The target is a bacterial DinB superfamily protein.

Target sequence: MNDFAALYHRDITRLRQEIDAYATEDALWLTTEGISNPAGNLCLHLIGNLRTFIGLGLGGYPYVRDRAAEFASRNIPKAELLAALDELLPIITDSVGKLSEEDLKKPYPDNPLGYEMSVGYFLIHLNGHLNYHLGQIDYHRRILTHNGAIPLASK

Starting minibinder sequence: VSELEELEELIEEEPEFDEDAREMGRLFLKAVKESGDYNQISKAANKASAIFKARGGSEETIREVMSFIMMRFF

In silico complex, binder last:
Amino acid sequence: MNDFAALYHRDITRLRQEIDAYATEDALWLTTEGISNPAGNLCLHLIGNLRTFIGLGLGGYPYVRDRAAEFASRNIPKAELLAALDELLPIITDSVGKLSEEDLKKPYPDNPLGYEMSVGYFLIHLNGHLNYHLGQIDYHRRILTHNGAIPLASK
Amino acid sequence: VSELEELEELIEEEPEFDEDAREMGRLFLKAVKESGDYNQISKAANKASAIFKARGGSEETIREVMSFIMMRFF
């Protein structure tokens, strides 16, 4: 398993841990001054993003994204979010794990960011995007639920 | 607050954007609004990039602006 697959596995596992750690299901959907997108919507957004550009785009796993629904949905049960993350994890790790070093150097088709880039470049971008929203989710959880830090996955 | 309002605020108020970068961001926002379909963000990005280049804009500015925006909205 290549380094990208190991890090995506780590970080999607962390995302699952963050969502699971919400003390109440309602807190996943709370907003407050200065926070536009609650953790529930950010979770759906990360699933849709990764399923589209890694699962479908690299792994060949069929997926139809509804990006508008990612931000419009409310009050999806925690169990449903966790189930979607459990489905996501093997799709992403398989899709990335089968890429060779040669594959990483190939252009990613159709310029999804609006400029030319390699598969490897895009994987770095998407991992950065995953961790950007992970950070937002972690602080949303700590501020709104007062439950503390989650231990790092690697011990 | 709507996602479009957040995108517009990001484009206009980002302190690291010079005027060329704001123009690139405005072209993207316009392309998103014209599509009416947030499921076509990549197409909007490519349309905006093509218009920006046709106006003499640089690939470096496209990369800077679109990588920054897409970190939040992709």

All structures and effects on binding described here are computed predictions, presumably reasonable guesses, and none was measured.

## Round 1: Ser42Val and Glu59Phe

The predicted effect of Ser42Val and Glu59Phe on binding was neutral. In binder helix 3, Val42 still rested on target Pro112 but lost serine's hydrogen bond to its backbone. In helix 4, Phe59 lay against target Tyr115, which the glutamate had only grazed, while binder Arg63 lost its bond to the backbone of target Glu116. The gains and losses may have cancelled, and the starting design remained the current lead.

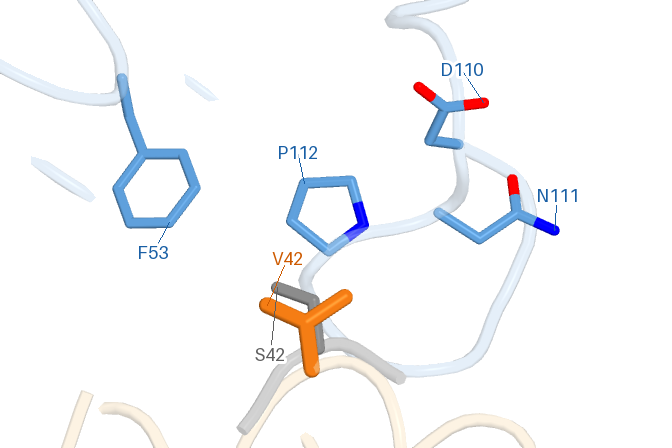
Ser42Val near target Asp110, Asn111 and Pro112, with the old side chain gray, the new one orange and target residues blue. Here and below, any dashes link polar atoms that lie close in one sampled model; the text counts only contacts that most of the models share.

## Round 2: Ala45Ile and Ser49Ile

When Ala45Ile and Ser49Ile were applied, predicted binding went down sharply, and both were dropped. In the current lead, these small helix 3 residues faced the target loop at Leu113 and Gly114, with Ser49 hydrogen bonding to the Gly114 backbone. The mutant could not be placed reliably, so crowding by the branched isoleucines was only a plausible explanation.

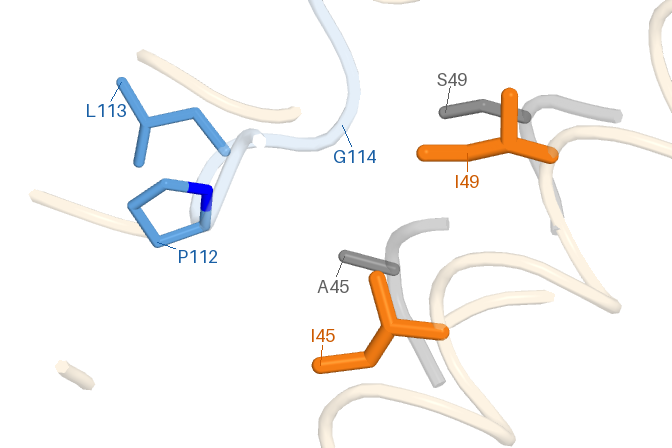
Ala45Ile and Ser49Ile beside target Pro112, Leu113 and Gly114.

## Round 3: Arg72Tyr and Phe74Met

Taking on Arg72Tyr and Phe74Met brought essentially no change in modelled binding. Tyr72, late in helix 4, stayed against target Tyr132 without arginine's hydrogen bond. At the binder's C terminus, Met74 kept target Phe53, Leu113 and Phe122, lost Pro112 and Leu126, and gained a backbone hydrogen bond to target His45. A flexible hydrophobic side chain apparently could stand in for the ring, but neither mutation was kept.

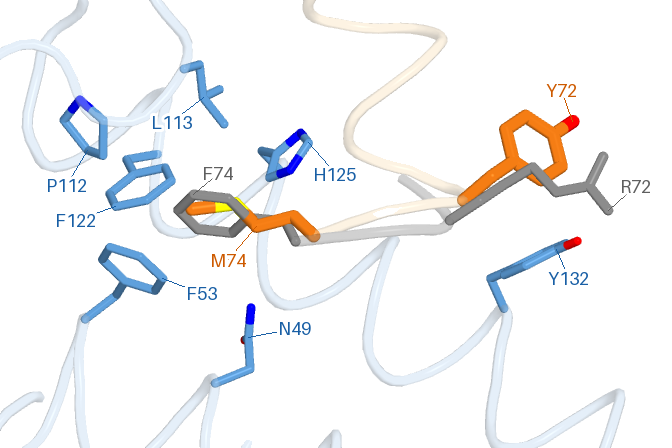
Arg72Tyr and Phe74Met with target Phe53, Leu113, Phe122 and Tyr132.

## Round 4: Asn46Gln, Ser67Asp and Met70Phe

With Asn46Gln, Ser67Asp and Met70Phe, the predicted affinity rose. In helix 4, Met70 had touched only target Leu113, whereas Phe70 also reached Phe122, His125, Leu126 and His129, suggesting that the broad ring filled this pocket better. Ser67 had simply rested on target Tyr115, but the Asp67 carboxylate hydrogen bonded to Tyr115 and His125. In helix 3, Gln46 kept the bond to the backbone of target Asp110 and lost that to Asn111. The individual contributions were not separated, and all three mutations entered the current lead.

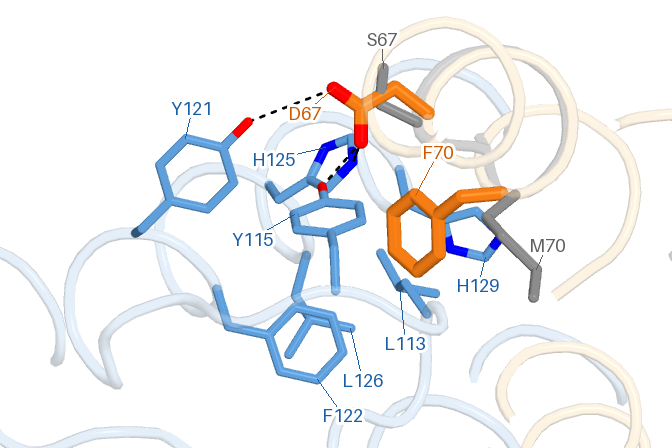
Ser67Asp and Met70Phe among target Leu113, Tyr115, Phe122, His125, Leu126 and His129.

## Round 5: Glu6Arg, Ala45Gly and Phe73Glu

Predicted binding under Glu6Arg, Ala45Gly and Phe73Glu was severely impaired, and the set was discarded. Binder Glu6 had hydrogen bonded to target Ser36, Ala45 had touched target Leu113, and Phe73 had held target Arg67 through packing and a backbone bond. Glycine could have loosened helix 3, and the charge reversal or lost ring could have hurt, but no dependable complex emerged to distinguish these causes.

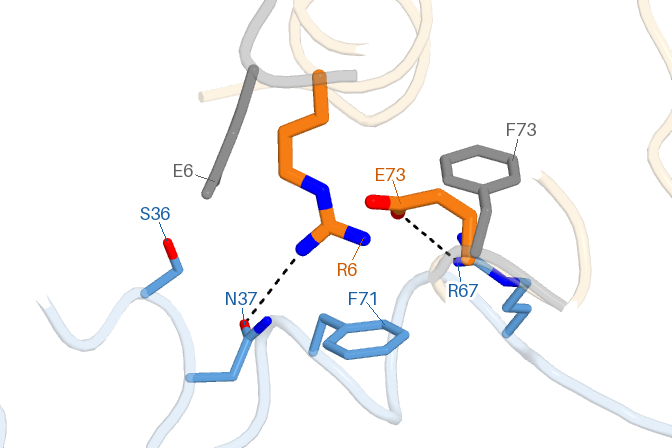
Glu6Arg and Phe73Glu with target Ser36, Asn37, Arg67 and Phe71.

## Round 6: Tyr38Glu and Ser49Ala

The computed effect of Tyr38Glu and Ser49Ala on binding was neutral. In the loop before helix 3, Tyr38 had only brushed target Arg67, while Glu38 formed a salt bridge with it. Ala49 stayed against target Gly114 but had no hydroxyl to bond to its backbone. The changes either offset each other or mattered little, and the current lead was unchanged.

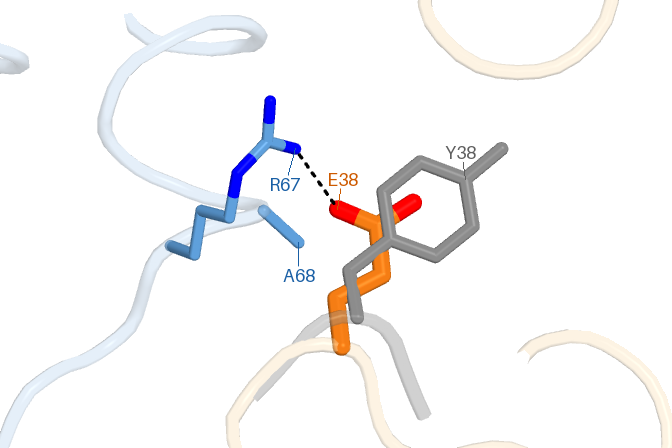
Tyr38Glu beside target Arg67 and Ala68.

## Round 7: Asp67Phe and Phe70Ala

Once Asp67Phe and Phe70Ala were applied, modelled binding went down. Phe67 lost the aspartate's hydrogen bonds to target Tyr115 and His125 and made little contact in return. Ala70 reached only target Leu113, and binder Phe74 came away from target Phe53. A ring at position 67 seemed no substitute for one at 70, and neither mutation was retained.

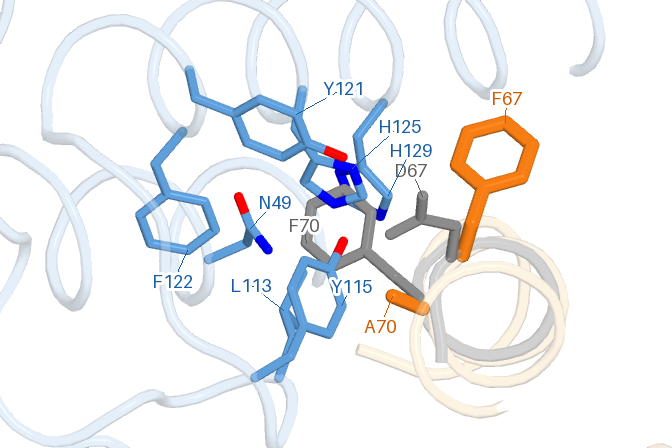
Asp67Phe and Phe70Ala with target Leu113, Tyr115, Phe122 and His125.

## Round 8: Glu6Lys and Asn39His

Giving the binder Glu6Lys and Asn39His resulted in a predicted loss of binding, so both were set aside. In helix 1, Lys6 hydrogen bonded to target Asn37 instead of Ser36. Binder loop residue Asn39 had touched target Asp66 and bonded to the Arg67 backbone, whereas His39 shifted to target Arg65. These exchanges did not clearly explain the loss.

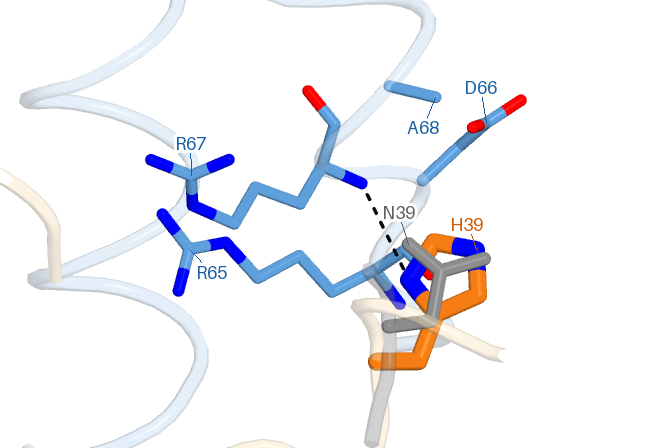
Asn39His beside target Arg65, Asp66 and Arg67.

## Round 9: Glu3Asp, Met66Arg and Phe73Tyr

With Glu3Asp, Met66Arg and Phe73Tyr, the expected affinity fell steeply, and the current lead stood. Binder Glu3 and Phe73 had both engaged target Arg67, while Met66 in helix 4 had lain against target Leu113 and Tyr115. Putting a charge on that hydrophobic surface was a possible cause, though the mutant's placement was too uncertain to check.

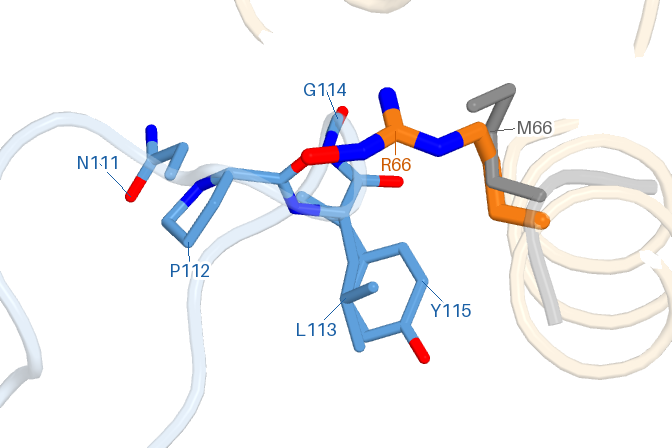
Met66Arg near target Leu113, Gly114 and Tyr115.

## Round 10: Asn39Ser, Met71Arg and Phe74Val

Under Asn39Ser, Met71Arg and Phe74Val, computed binding was greatly impaired, and the set was rejected. Binder Asn39 had bonded to the backbone of target Arg67, Met71 had covered target Gly128, His129 and Tyr132, and Phe74 had met target Phe53 and Leu113. No credible binding arrangement was found. Arginine may have been too polar for the methionine's site, or valine too short to replace the ring.

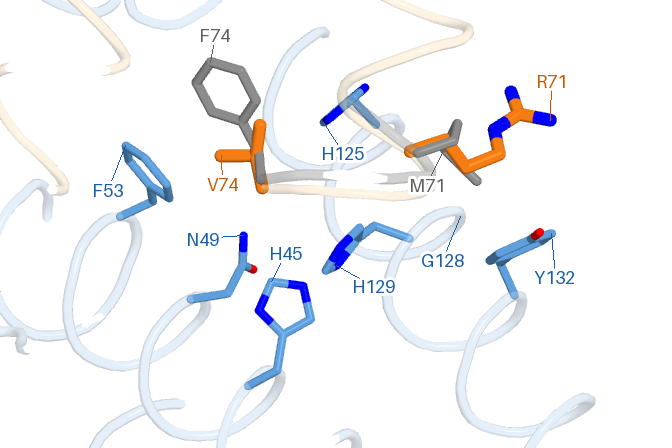
Met71Arg and Phe74Val with target Phe53, Gly128, His129 and Tyr132.

## Round 11: Tyr38Glu and Phe74Tyr

The effect of Tyr38Glu and Phe74Tyr on predicted binding was positive, and both joined the current lead. Glu38 again formed a salt bridge with target Arg67. Tyr74 kept the phenylalanine's contacts, added packing against target Pro112 and hydrogen bonded to its backbone, while binder Ser42 lost its own bond there. Because Tyr38Glu had brought no gain alongside Ser49Ala, the new hydroxyl was a likely contributor, although it was not tested alone.

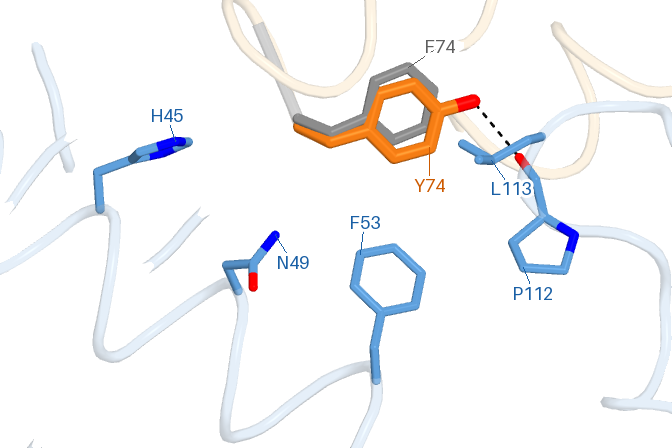
Phe74Tyr among target Asn49, Phe53, Pro112 and Leu113.

## Round 12: Asp67Glu and Arg72Met

When Asp67Glu and Arg72Met were introduced into helix 4, predicted binding went down. Glu67 kept the hydrogen bonds to target Tyr115 and His125 and added another to Tyr121, while position 72 only skimmed target Tyr132 before and after. The contacts did not account for the decline, though ordering a longer side chain or removing a surface charge might carry a cost. Neither mutation was adopted.

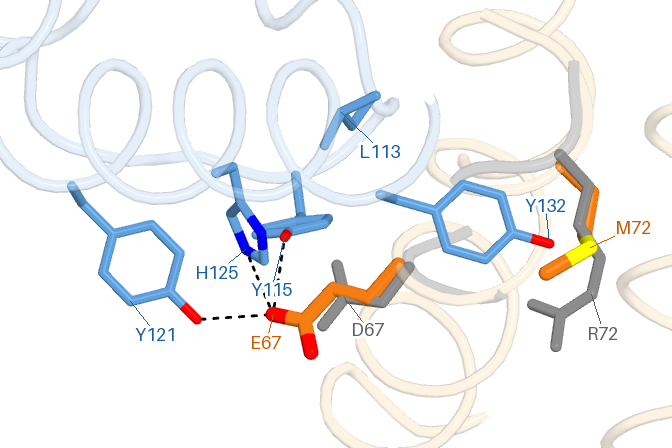
Asp67Glu and Arg72Met with target Tyr115, Tyr121, His125 and Tyr132.

## Round 13: Lys30Ala and Ser49Ala

Taking on Lys30Ala and Ser49Ala left expected binding about the same, and neither was carried forward. Position 30 in helix 2 had no lasting contact with the target in either form. Ala49 again stayed against target Gly114 without the serine's hydrogen bond, suggesting that this bond was dispensable.

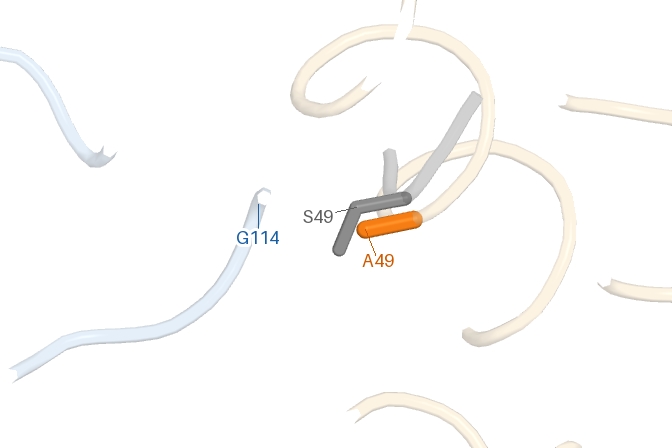
Ser49Ala beside target Gly114.

## Round 14: Glu6Asp, Arg63His and Phe70Asn

With Glu6Asp, Arg63His and Phe70Asn, the modelled affinity fell, and the current lead was kept. Asp6 preserved the hydrogen bond to target Ser36, and His63 still lay on target Tyr115. The small, polar Asn70 retained only target Leu113 from the ring's pocket, and binder Met71 lost target His129. As in round 7, vacating the pocket was the likeliest cause, and new hydrogen bonds elsewhere apparently did not compensate.

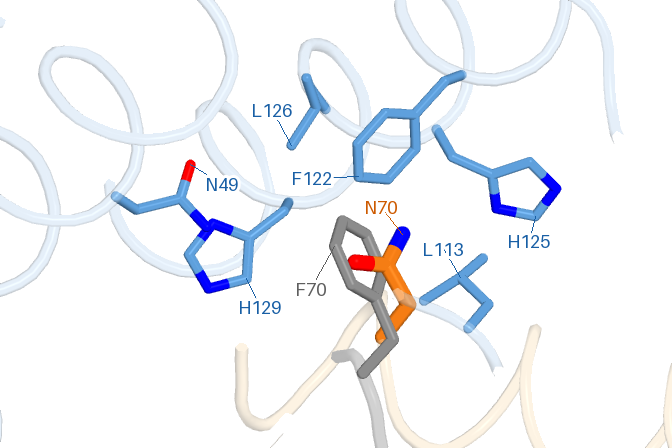
Phe70Asn among target Leu113, Phe122, His125, Leu126 and His129.

## Round 15: Glu3Asp and Asn39Ser

Predicted binding under Glu3Asp and Asn39Ser was improved, and both entered the current lead. Ser39 kept the asparagine's hydrogen bonds to the backbone of target Arg65 and Arg67. Asp3 gave up the salt bridge to target Arg67 and the contact with Phe71. In its place, binder Val1 and Ser2 bonded to that arginine through their backbones, and Ser2 met target Phe71. The rearranged N terminus may have helped, but the contacts left the cause unclear. Both mutations had appeared in the poorly performing sets of rounds 9 and 10, which pointed suspicion toward their companions there.

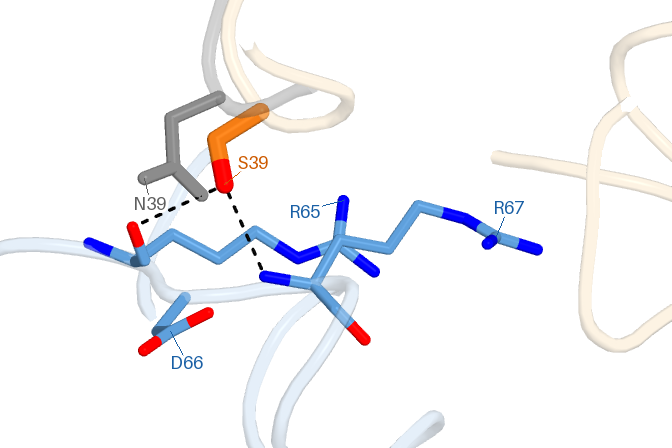
Asn39Ser beside target Arg65, Asp66 and Arg67.

## Round 16: Met71Ile and Tyr74Phe

The computed effect of Met71Ile and Tyr74Phe on binding was negative, and neither was kept. The branched Ile71 held target His129 and Tyr132 but traded Gly128 for His125. Phe74 lost the packing and hydrogen bond at target Pro112, and binder Ser2 lost its bond to target Arg67. This agreed with a useful role for the Tyr74 hydroxyl, though isoleucine may have shared the blame.

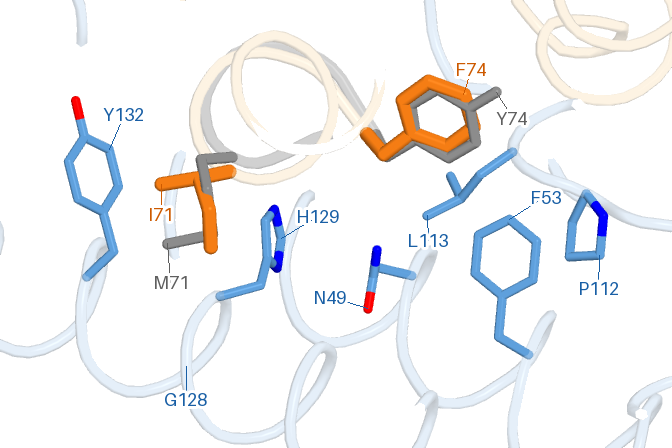
Met71Ile and Tyr74Phe with target Phe53, Pro112, Gly128, His129 and Tyr132.

## The resulting design

The best design was the lead from round 15, predicted to bind far better than the start, with a confidently modelled interface. It carried Glu3Asp, Tyr38Glu, Asn39Ser, Asn46Gln, Ser67Asp, Met70Phe and Phe74Tyr.

Final sequence: VSDLEELEELIEEEPEFDEDAREMGRLFLKAVKESGDESQISKAAQKASAIFKARGGSEETIREVMDFIFMRFY

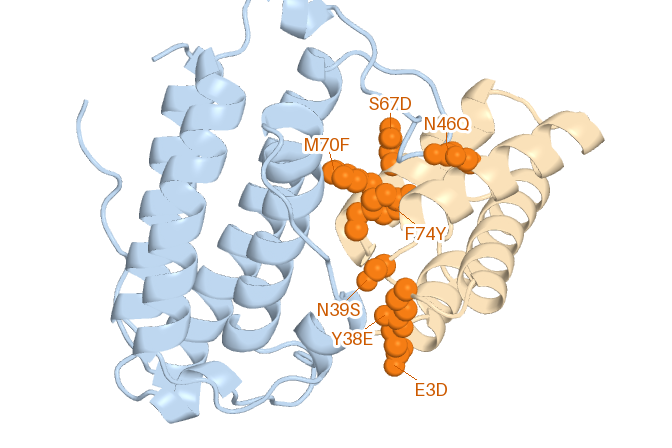
The whole final complex, with the target pale blue, the binder pale orange and side chains that differ from the start as orange spheres.

## What this target wants from a binder

Mutations were always made in groups, so the preferences at single positions are inferences. The predictions favored an interface built on binder helix 4 and the C terminus. Phe70 filled the pocket of target Leu113, Phe122, His125, Leu126 and His129, and a short carboxylate at binder position 67 bonded to target Tyr115 and His125. Flexible, hydrophobic methionines suited position 66, over target Leu113 and Tyr115, and position 71, over target Gly128, His129 and Tyr132. At binder position 74, tyrosine combined bulk against target Phe53 and Leu113 with a hydrogen bond to the Pro112 backbone.

Around this core, the predictions favored small helix 3 residues, alanine at 45 and serine or alanine at 49, against the target's Leu113 and Gly114. The best design engaged the target loop at Arg65 and Arg67 with an acidic residue at 38, a small polar one at 39 and its N-terminal backbone.

The predictions disfavored designs with a small or polar residue at binder position 70, arginine at 66 or 71, valine at 74, larger side chains at 67, bulk at 45 and 49, or glycine at 45. Sets that placed a positive charge at 6 or replaced Phe73 also fared poorly. Extra hydrogen bonds did not reliably raise predicted affinity, so the hydrophobic core is the first thing to preserve.